Engineer: The target is a bacterial protein containing the ClpS adaptor core domain: MLAQAAAPPPGQLAPEEVVDVGTGGGEGSKVFLFNCECHSFEEVISQLLKAVPGMIRPLAEKLAWRVHTQGLAEVFRGSASECDRVAKVLGETGLIVQVL

The starting binder is a nanobody: QVQLVESGGGSVQAGGSLRLSCAASGSTSSIFVMGWFRQAPGKEREGVAALTTISDSKYYADSVKGRFTVSLDNAKNTVYLQMNSLKPEDTALYYCAAITDDDNYGFRPEDVSYWGQGTQVTVSA

Co-folded model of the target and the binder:
Amino acid sequence: MLAQAAAPPPGQLAPEEVVDVGTGGGEGSKVFLFNCECHSFEEVISQLLKAVPGMIRPLAEKLAWRVHTQGLAEVFRGSASECDRVAKVLGETGLIVQVL
Amino acid sequence: QVQLVESGGGSVQAGGSLRLSCAASGSTSSIFVMGWFRQAPGKEREGVAALTTISDSKYYADSVKGRFTVSLDNAKNTVYLQMNSLKPEDTALYYCAAITDDDNYGFRPEDVSYWGQGTQVTVSA
């Protein structure tokens, strides 16, 4: 049987770059906010407004509702260091966040 | 594709009012945020007011709160900016903006998917 390993599609990261996920060089990191029964909508909105550059209340409301209805939402995209700063501020009140 | 056409700009004396309109056409169902930016001479383009099609709350820059009101007519796909108690500092080129990225989380020039051509507002002392 002649099985050829699939080549990555053009424009995708090479496998070794995937292994190097922690380099933090590009705009490839994302901050996700997860649902938590321990905070009100207003608390979530308030923290999004504080943490996320360029955030406005209508978008914070949309994202808070998405987290409530879908369990999670992406709330920021940027470099690893930017995402860490955003996640730290979101987490100050105990919101459940993850940088990916 | 989305096309945005502004109207309603002009000249008024300080304390006056103007109402800007921005009609959207094309793939308008893809729009999640509509709003207004402005750019005064020598300044960077700044967000003025915005709304989403799924929330009743609105965004206003601090400099315009209480004076400007943004609204949407869904049936006409038209966003309005009612500008009251105008000041000379409000003089700028006003741009309609639409954001079509459902994952969007910001209202900055780099977040905007489609721009209008701009309509001039001039407020004399």
């Amino acid at each position: 049987m002649l099985a050829q390993a699939a080549a990555p599609p053009p424009g995708q990261l090479a496998p070794e770059e995937v292994v190097d996920v922690g380099t933090g060089g590009g705009e490839g990191s994302k901050v996700f906010l997860f649902n938590c029964e321990c905070h009100s909508f207003e608390e979530v909105i308030s923290q999004l407004l504080k943490a996320v550059p360029g955030m406005i209340r209508p978008l914070a409301e949309k994202l808070a509702w998405r987290v409530h209805t879908q369990g999670l939402a992406e709330v920021f995209r940027g470099s690893a260091s930017e995402c860490d700063r955003v996640a730290k501020v979101l987490g100050e009140t105990g919101l459940i966040v993850q940088v990916l | 594709q989305v096309q945005l056409v502004e109207s309603g700009g002009g000249s008024v004396q300080a304390g006056g009012s103007l109402r800007l309109s921005c009609a959207a056409s094309g793939s308008t169902s893809s729009i999640f945020v509509m709003g207004w930016f402005r750019q005064a001479p020598g300044k960077e383009r700044e967000g003025v007011a915005a709304l989403t099609t799924i929330s009743d709350s609105k965004y206003y820059a601090d400099s315009v709160k209480g004076r400007f009101t943004v609204s949407l007519d869904n049936a006409k796909n038209t966003v309005y900016l009612q500008m009251n108690s105008l000041k000379p500092e409000d003089t700028a080129l006003y741009y309609c903006a639409a954001i079509t990225d459902d994952d969007n989380y910001g209202f900055r020039p780099e977040d905007v998917s489609y721009w209008g051509q701009g309509t001039q507002v001039t407020v004399s002392a």

Where does it sit?

Analyst: Its CDR2 loop meets a target helix at Pro58, Glu61 and Lys62. CDR3 reaches the target's loop around Gly54, its helical Arg66, and its strand from Val75 to Arg77. Numbering is sequential along each chain, without an antibody scheme. All structures and outcomes here are computed, not measured.

Engineer: The first trial, Y105Q+F107M, would impair recognition of the target. True?

Analyst: True, predicted recognition is far worse. Binder Tyr105 originally lies against target Val52, Val75, Phe76 and Arg77, hydrogen-bonding to the Arg77 backbone, while binder Phe107 covers target Ile56. With both rings replaced by flexible chains, no reliable pose emerges, perhaps because too much packing is lost.

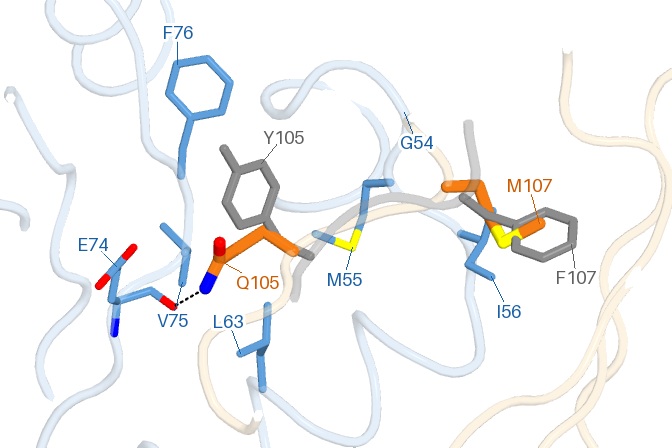
Y105Q+F107M, with old side chains gray, new ones orange, and target residues including Ile56, Val75 and Phe76 blue. The close-ups each come from a single predicted structure, whose polar contacts are dashed; some don't hold up in repeat predictions, and the text doesn't count them.

Engineer: Compared with the starting design, does S55V+S57F improve binding?

Analyst: No, predicted binding declines sharply. Both binder serines hydrogen-bond to target Glu61. Valine and phenylalanine have no hydroxyl to offer that carboxylate, which may be why the variant cannot be placed with confidence.

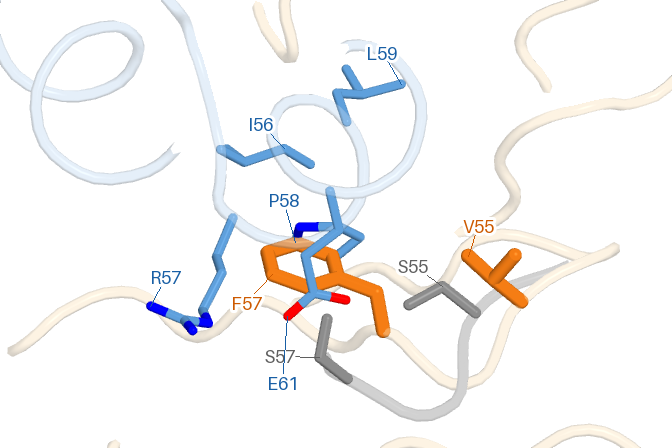
S55V+S57F laid onto the earlier pose, near target Pro58 and Glu61.

Engineer: Is D102E+R108H an upgrade?

Analyst: No, it is a large predicted downgrade, with no dependable pose. Binder Asp102 had backbone hydrogen bonds to target Lys62 and Arg66, and binder Arg108 rested on target Gly54. Glutamate keeps the charge but adds length, while histidine is shorter than arginine and mostly neutral. Either could be responsible.

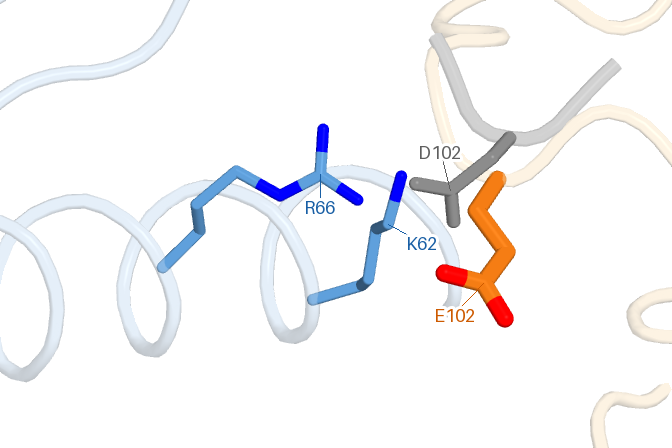
D102E beside target Lys62 and Arg66.

Engineer: Would you expect S57F+N104V to loosen the binder's hold?

Analyst: Yes, the modelled hold loosens greatly, and the placement becomes uncertain. Binder Asn104 only grazed target Leu59 and Lys62, whereas binder Ser57 bonded to target Glu61. Losing that hydroxyl is the likelier cause, though the pair does not isolate it.

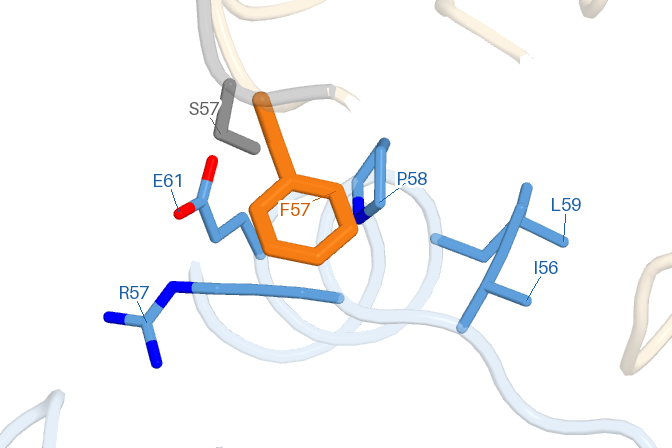
S57F laid onto the earlier pose, near target Pro58 and Glu61.

Engineer: Y105L+F107Y: keep or toss?

Analyst: Keep; predicted binding improves, making this the current lead. Binder Leu105 gives up target Val52 and the Arg77 hydrogen bond, but stays against the strand and adds target Leu63 and Glu74. Its branched, nonpolar shape may fit better between helix and strand. Binder Tyr107 preserves the backbone bond to target Gly54 and the contact with Ile56. Elsewhere, binder Phe32 gains target Leu59 and Lys62, while binder Asp102 loses its backbone bond to target Arg66.

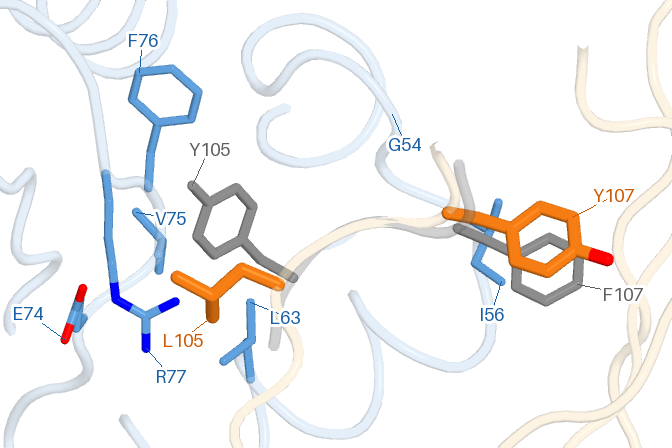
Y105L+F107Y with target Gly54, Ile56, Leu63 and Glu74 through Arg77.

Engineer: L105G+G106Y would impair the current lead's recognition of the target. True?

Analyst: True, it is predicted to suffer badly. Glycine at binder position 105 gives up leucine's contacts with target Leu63 and the strand. Binder Tyr106 reaches target Val52, Pro53, Gly54 and Phe76, where glycine made little contact, and the pose shifts. The new packing apparently cannot replace the old.

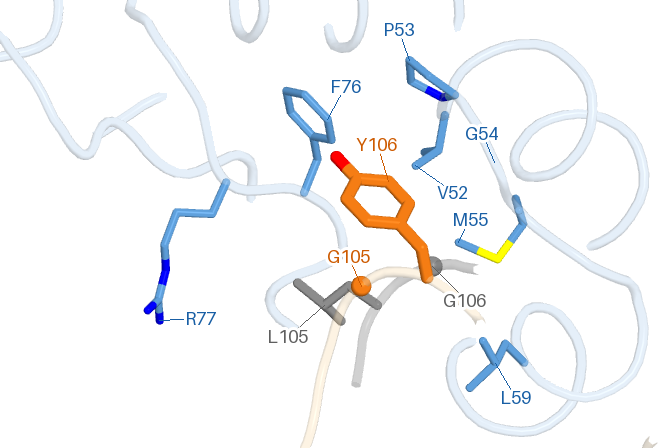
L105G+G106Y with target Val52 through Met55, Leu59 and Phe76.

Engineer: Does F32L+S55R bind better than the current lead?

Analyst: No, computed binding falls steeply. Binder Phe32 lay against target Leu59 and Lys62, and binder Ser55 touched target Pro58 and bonded to Glu61. Neither replacement holds a steady contact. The pose moves, and binder Thr52 and Ile54 lose their helix contacts too.

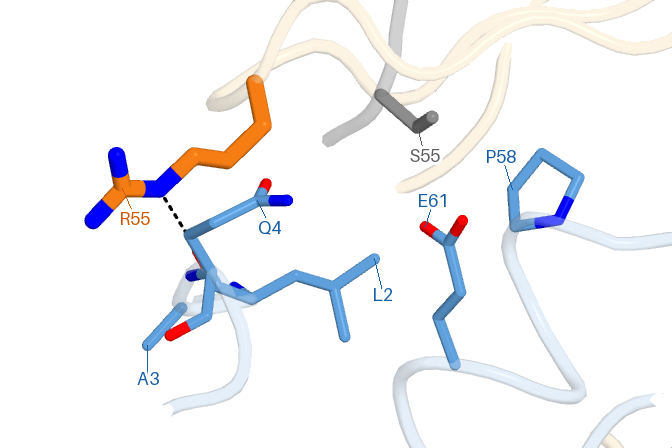
S55R with target Leu2, Ala3, Gln4, Pro58 and Glu61.

Engineer: Is S57N+G106Y an upgrade over the current lead?

Analyst: No, the prediction is a major downgrade, without a trustworthy pose. Asparagine is polar but may not reproduce binder Ser57's bond to target Glu61. Tyrosine adds bulk where binder Gly106 just brushed target Gly54 and Leu59, and may restrict the loop.

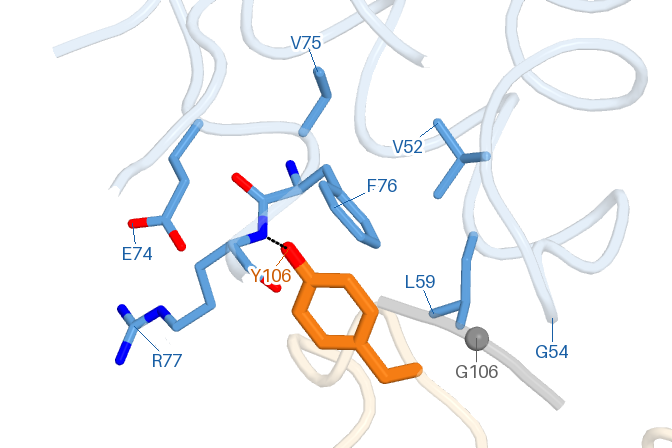
G106Y near target Val52, Gly54, Leu59 and Phe76.

Engineer: Would F32I+T52A loosen the hold?

Analyst: No, it tightens in the prediction, and this becomes the current lead. Both positions actually touch less: binder Ile32 only skims target Lys62, and binder Ala52 only skims target Pro58. Binder Ile54 also loses target Lys62, and binder Ser55 its bond to target Glu61. However, binder Asp102 gains salt bridges to target Lys62 and Arg66, and binder Tyr59 gains target Pro58, so the benefit may be indirect.

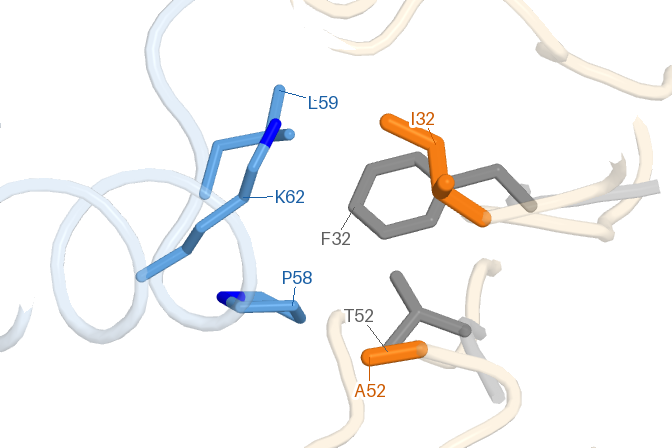
F32I+T52A beside target Pro58, Leu59 and Lys62.

Engineer: S57L+R108E: keep or toss?

Analyst: Toss; expected binding is much worse, and no convincing pose remains. Binder Ser57 touched target Pro58 and bonded to Glu61, a bond leucine's side chain cannot make. R108E reverses the binder's charge beside target Gly54. Their effects cannot be separated.

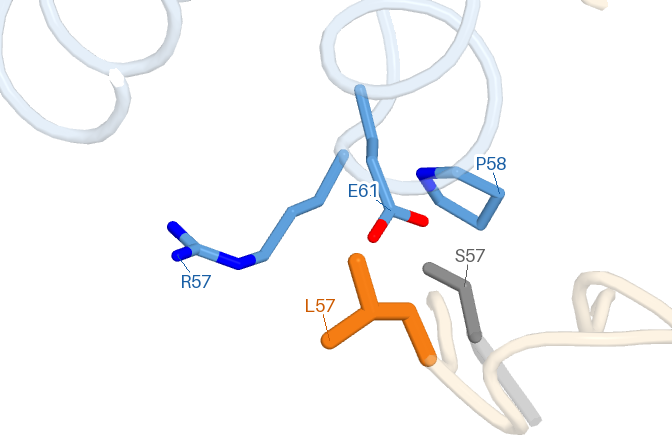
S57L beside target Arg57, Pro58 and Glu61.

Engineer: Y59F+D103W would impair recognition. True?

Analyst: True, modelled recognition is heavily impaired. Binder Phe59 retains tyrosine's contacts with target Ile56 and Pro58. Binder Trp103 trades aspartate's backbone hydrogen bond to target Arg77 for packing against Leu59, Leu63 and Arg66, and binder Asp102 loses its salt bridge to target Lys62. This positively charged patch may suit a small acid better than a large ring.

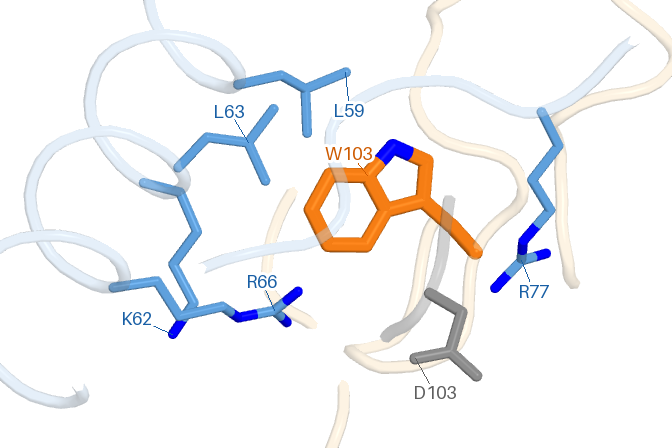
D103W among target Leu59, Lys62, Leu63, Arg66 and Arg77.

Engineer: Against the current lead, does A52T+I54Y improve binding?

Analyst: Yes, predicted binding improves, and both mutations carry forward. Restored binder Thr52 rests on target Pro58 again. Binder Ile54 had no stable contact, whereas Tyr54 spans target Pro58, Leu59 and Lys62, plausibly because a broad ring suits that helix face. Binder Ser55 regains target Pro58 and its Glu61 bond, although binder Tyr59 leaves Pro58 and binder Asp102 loses its salt bridge to target Arg66.

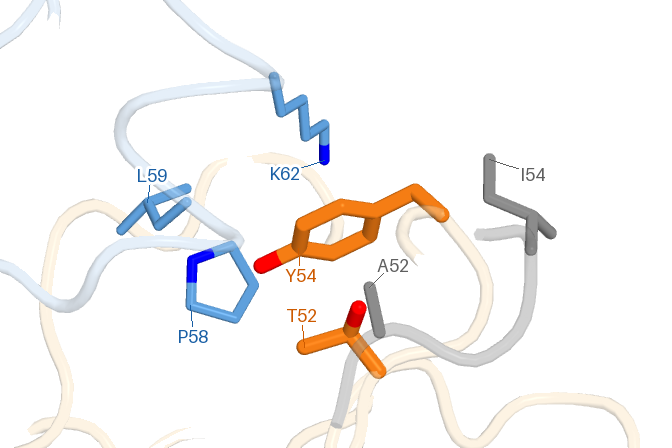
A52T+I54Y beside target Pro58, Leu59 and Lys62.

Engineer: Would you expect D102S+R108L to loosen the hold?

Analyst: Yes, the computed hold is far looser, with no reliable placement. In the current lead, binder Asp102 only brushes target Lys62 and Arg66, and binder Arg108 lies on target Gly54. Two charges disappear, but those light contacts hardly explain so large a drop.

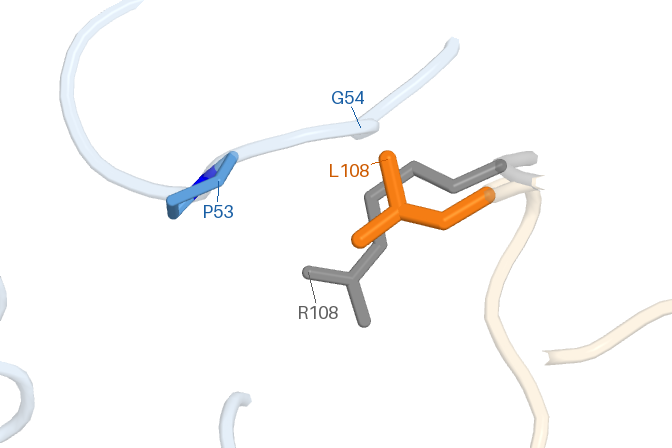
R108L laid onto the earlier pose, beside target Pro53 and Gly54.

Engineer: Is N104V+L105R an upgrade?

Analyst: No, it is a steep predicted downgrade. Binder Val104 sits more closely on target Leu59 than asparagine did. Binder Arg105 forms a salt bridge with target Glu74, but loses leucine's packing on Leu63, Phe76 and Arg77 and brings positive charge near target Arg66 and Arg77. Binder Ser55 also loses its bond to target Glu61. Repulsion and lost contacts may outweigh the gains.

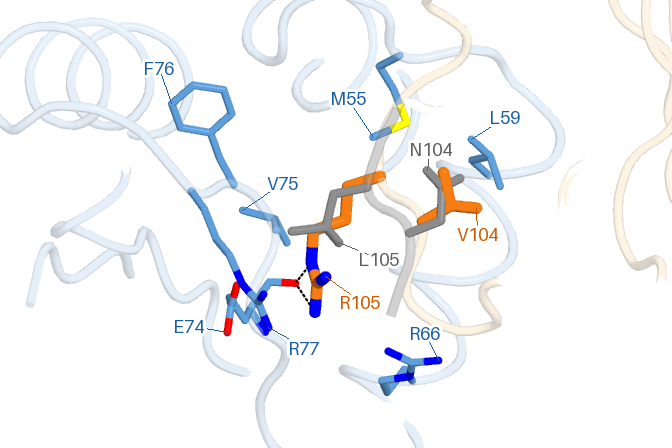
N104V+L105R with target Leu59, Arg66 and Glu74 through Arg77.

Engineer: Y54R+L105Y: keep or toss?

Analyst: Toss; predicted binding worsens greatly. Binder Arg54 keeps none of tyrosine's steady helix contacts. Binder Tyr105 recovers its original contacts, including the target Arg77 backbone bond, but leaves target Leu63 and Glu74, while binder Asp103 loses its own bond to Arg77. Both mutations may contribute.

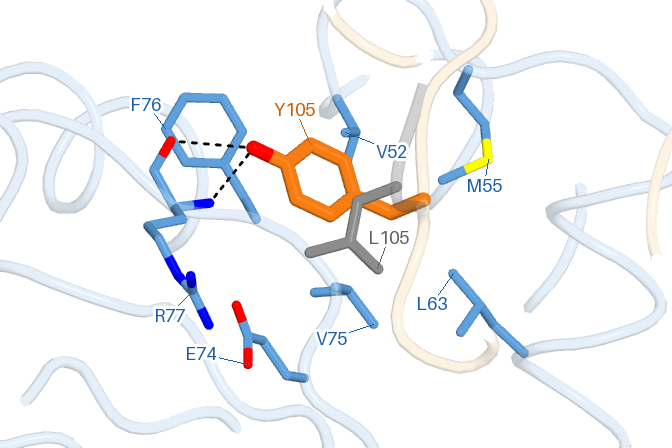
L105Y with target Val52, Leu63 and Glu74 through Arg77.

Engineer: Y59M+L105T would impair recognition. True?

Analyst: True, expected recognition is much poorer. Binder Met59 still touches target Ile56. Binder Thr105 keeps target Leu63 and Val75 and bonds to the Val75 backbone, but loses Glu74, Phe76 and Arg77, suggesting it is too small to cover the strand. Binder Tyr54 also slips off target Pro58 and Leu59.

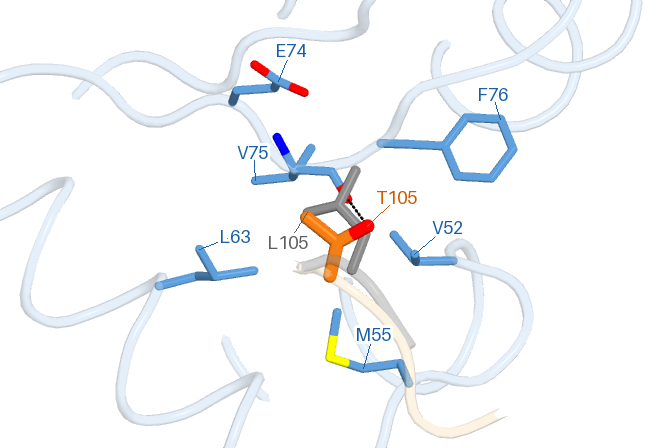
L105T, with the old binder laid onto the new pose, near target Leu63, Val75 and Phe76.

Engineer: Does S55N+S57A improve on the current lead?

Analyst: No, modelled binding declines severely. Binder Asn55 makes no lasting contact, and binder Ala57 keeps only target Pro58, so both hydrogen bonds to target Glu61 vanish, a likely cause. Binder Tyr54 loses target Pro58 and Leu59 as well.

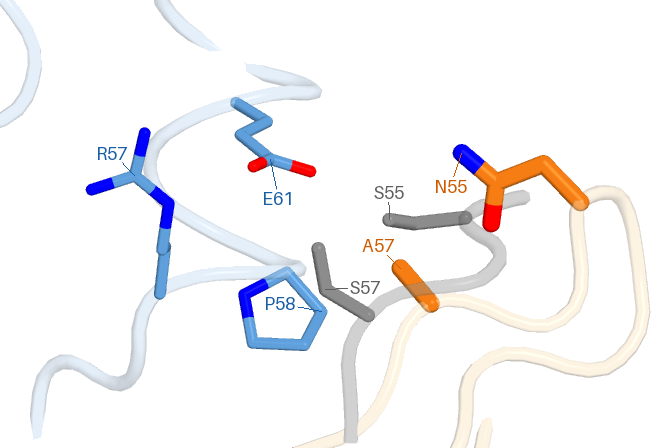
S55N+S57A beside target Arg57, Pro58 and Glu61.

Engineer: Which design comes out best overall?

Analyst: The one carrying F32I+I54Y+Y105L+F107Y, with binder position 52 back at threonine. It has a confidently modelled interface and is predicted to bind far better than the start: QVQLVESGGGSVQAGGSLRLSCAASGSTSSIIVMGWFRQAPGKEREGVAALTTYSDSKYYADSVKGRFTVSLDNAKNTVYLQMNSLKPEDTALYYCAAITDDDNLGYRPEDVSYWGQGTQVTVSA

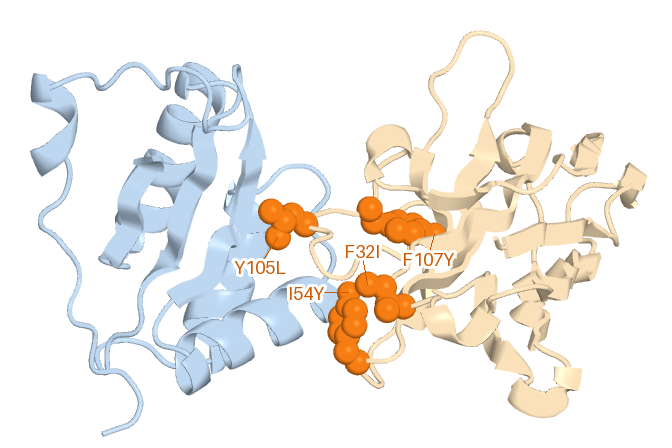
The final complex, with the target pale blue, the binder pale orange, and side chains that differ from the start as orange spheres.

Engineer: What does this target want from a binder?

Analyst: Mutations come in pairs, so individual preferences are inferences. Along the target helix, the predictions favor an aromatic ring at binder position 54, Thr52 beside it, and small hydroxyl side chains at 55 and 57 for target Glu61. Between target Leu63 and the strand, they favor a medium, nonpolar leucine at binder position 105, with binder Asp103 making a backbone bond to target Arg77. At the target loop, they favor rings at binder positions 59 and 107 against target Ile56, and binder Arg108 beside target Gly54.

They disfavor replacing either serine, shrinking binder position 105 or making it positive, and adding bulky rings at 103 or 106, even when those rings make new contacts.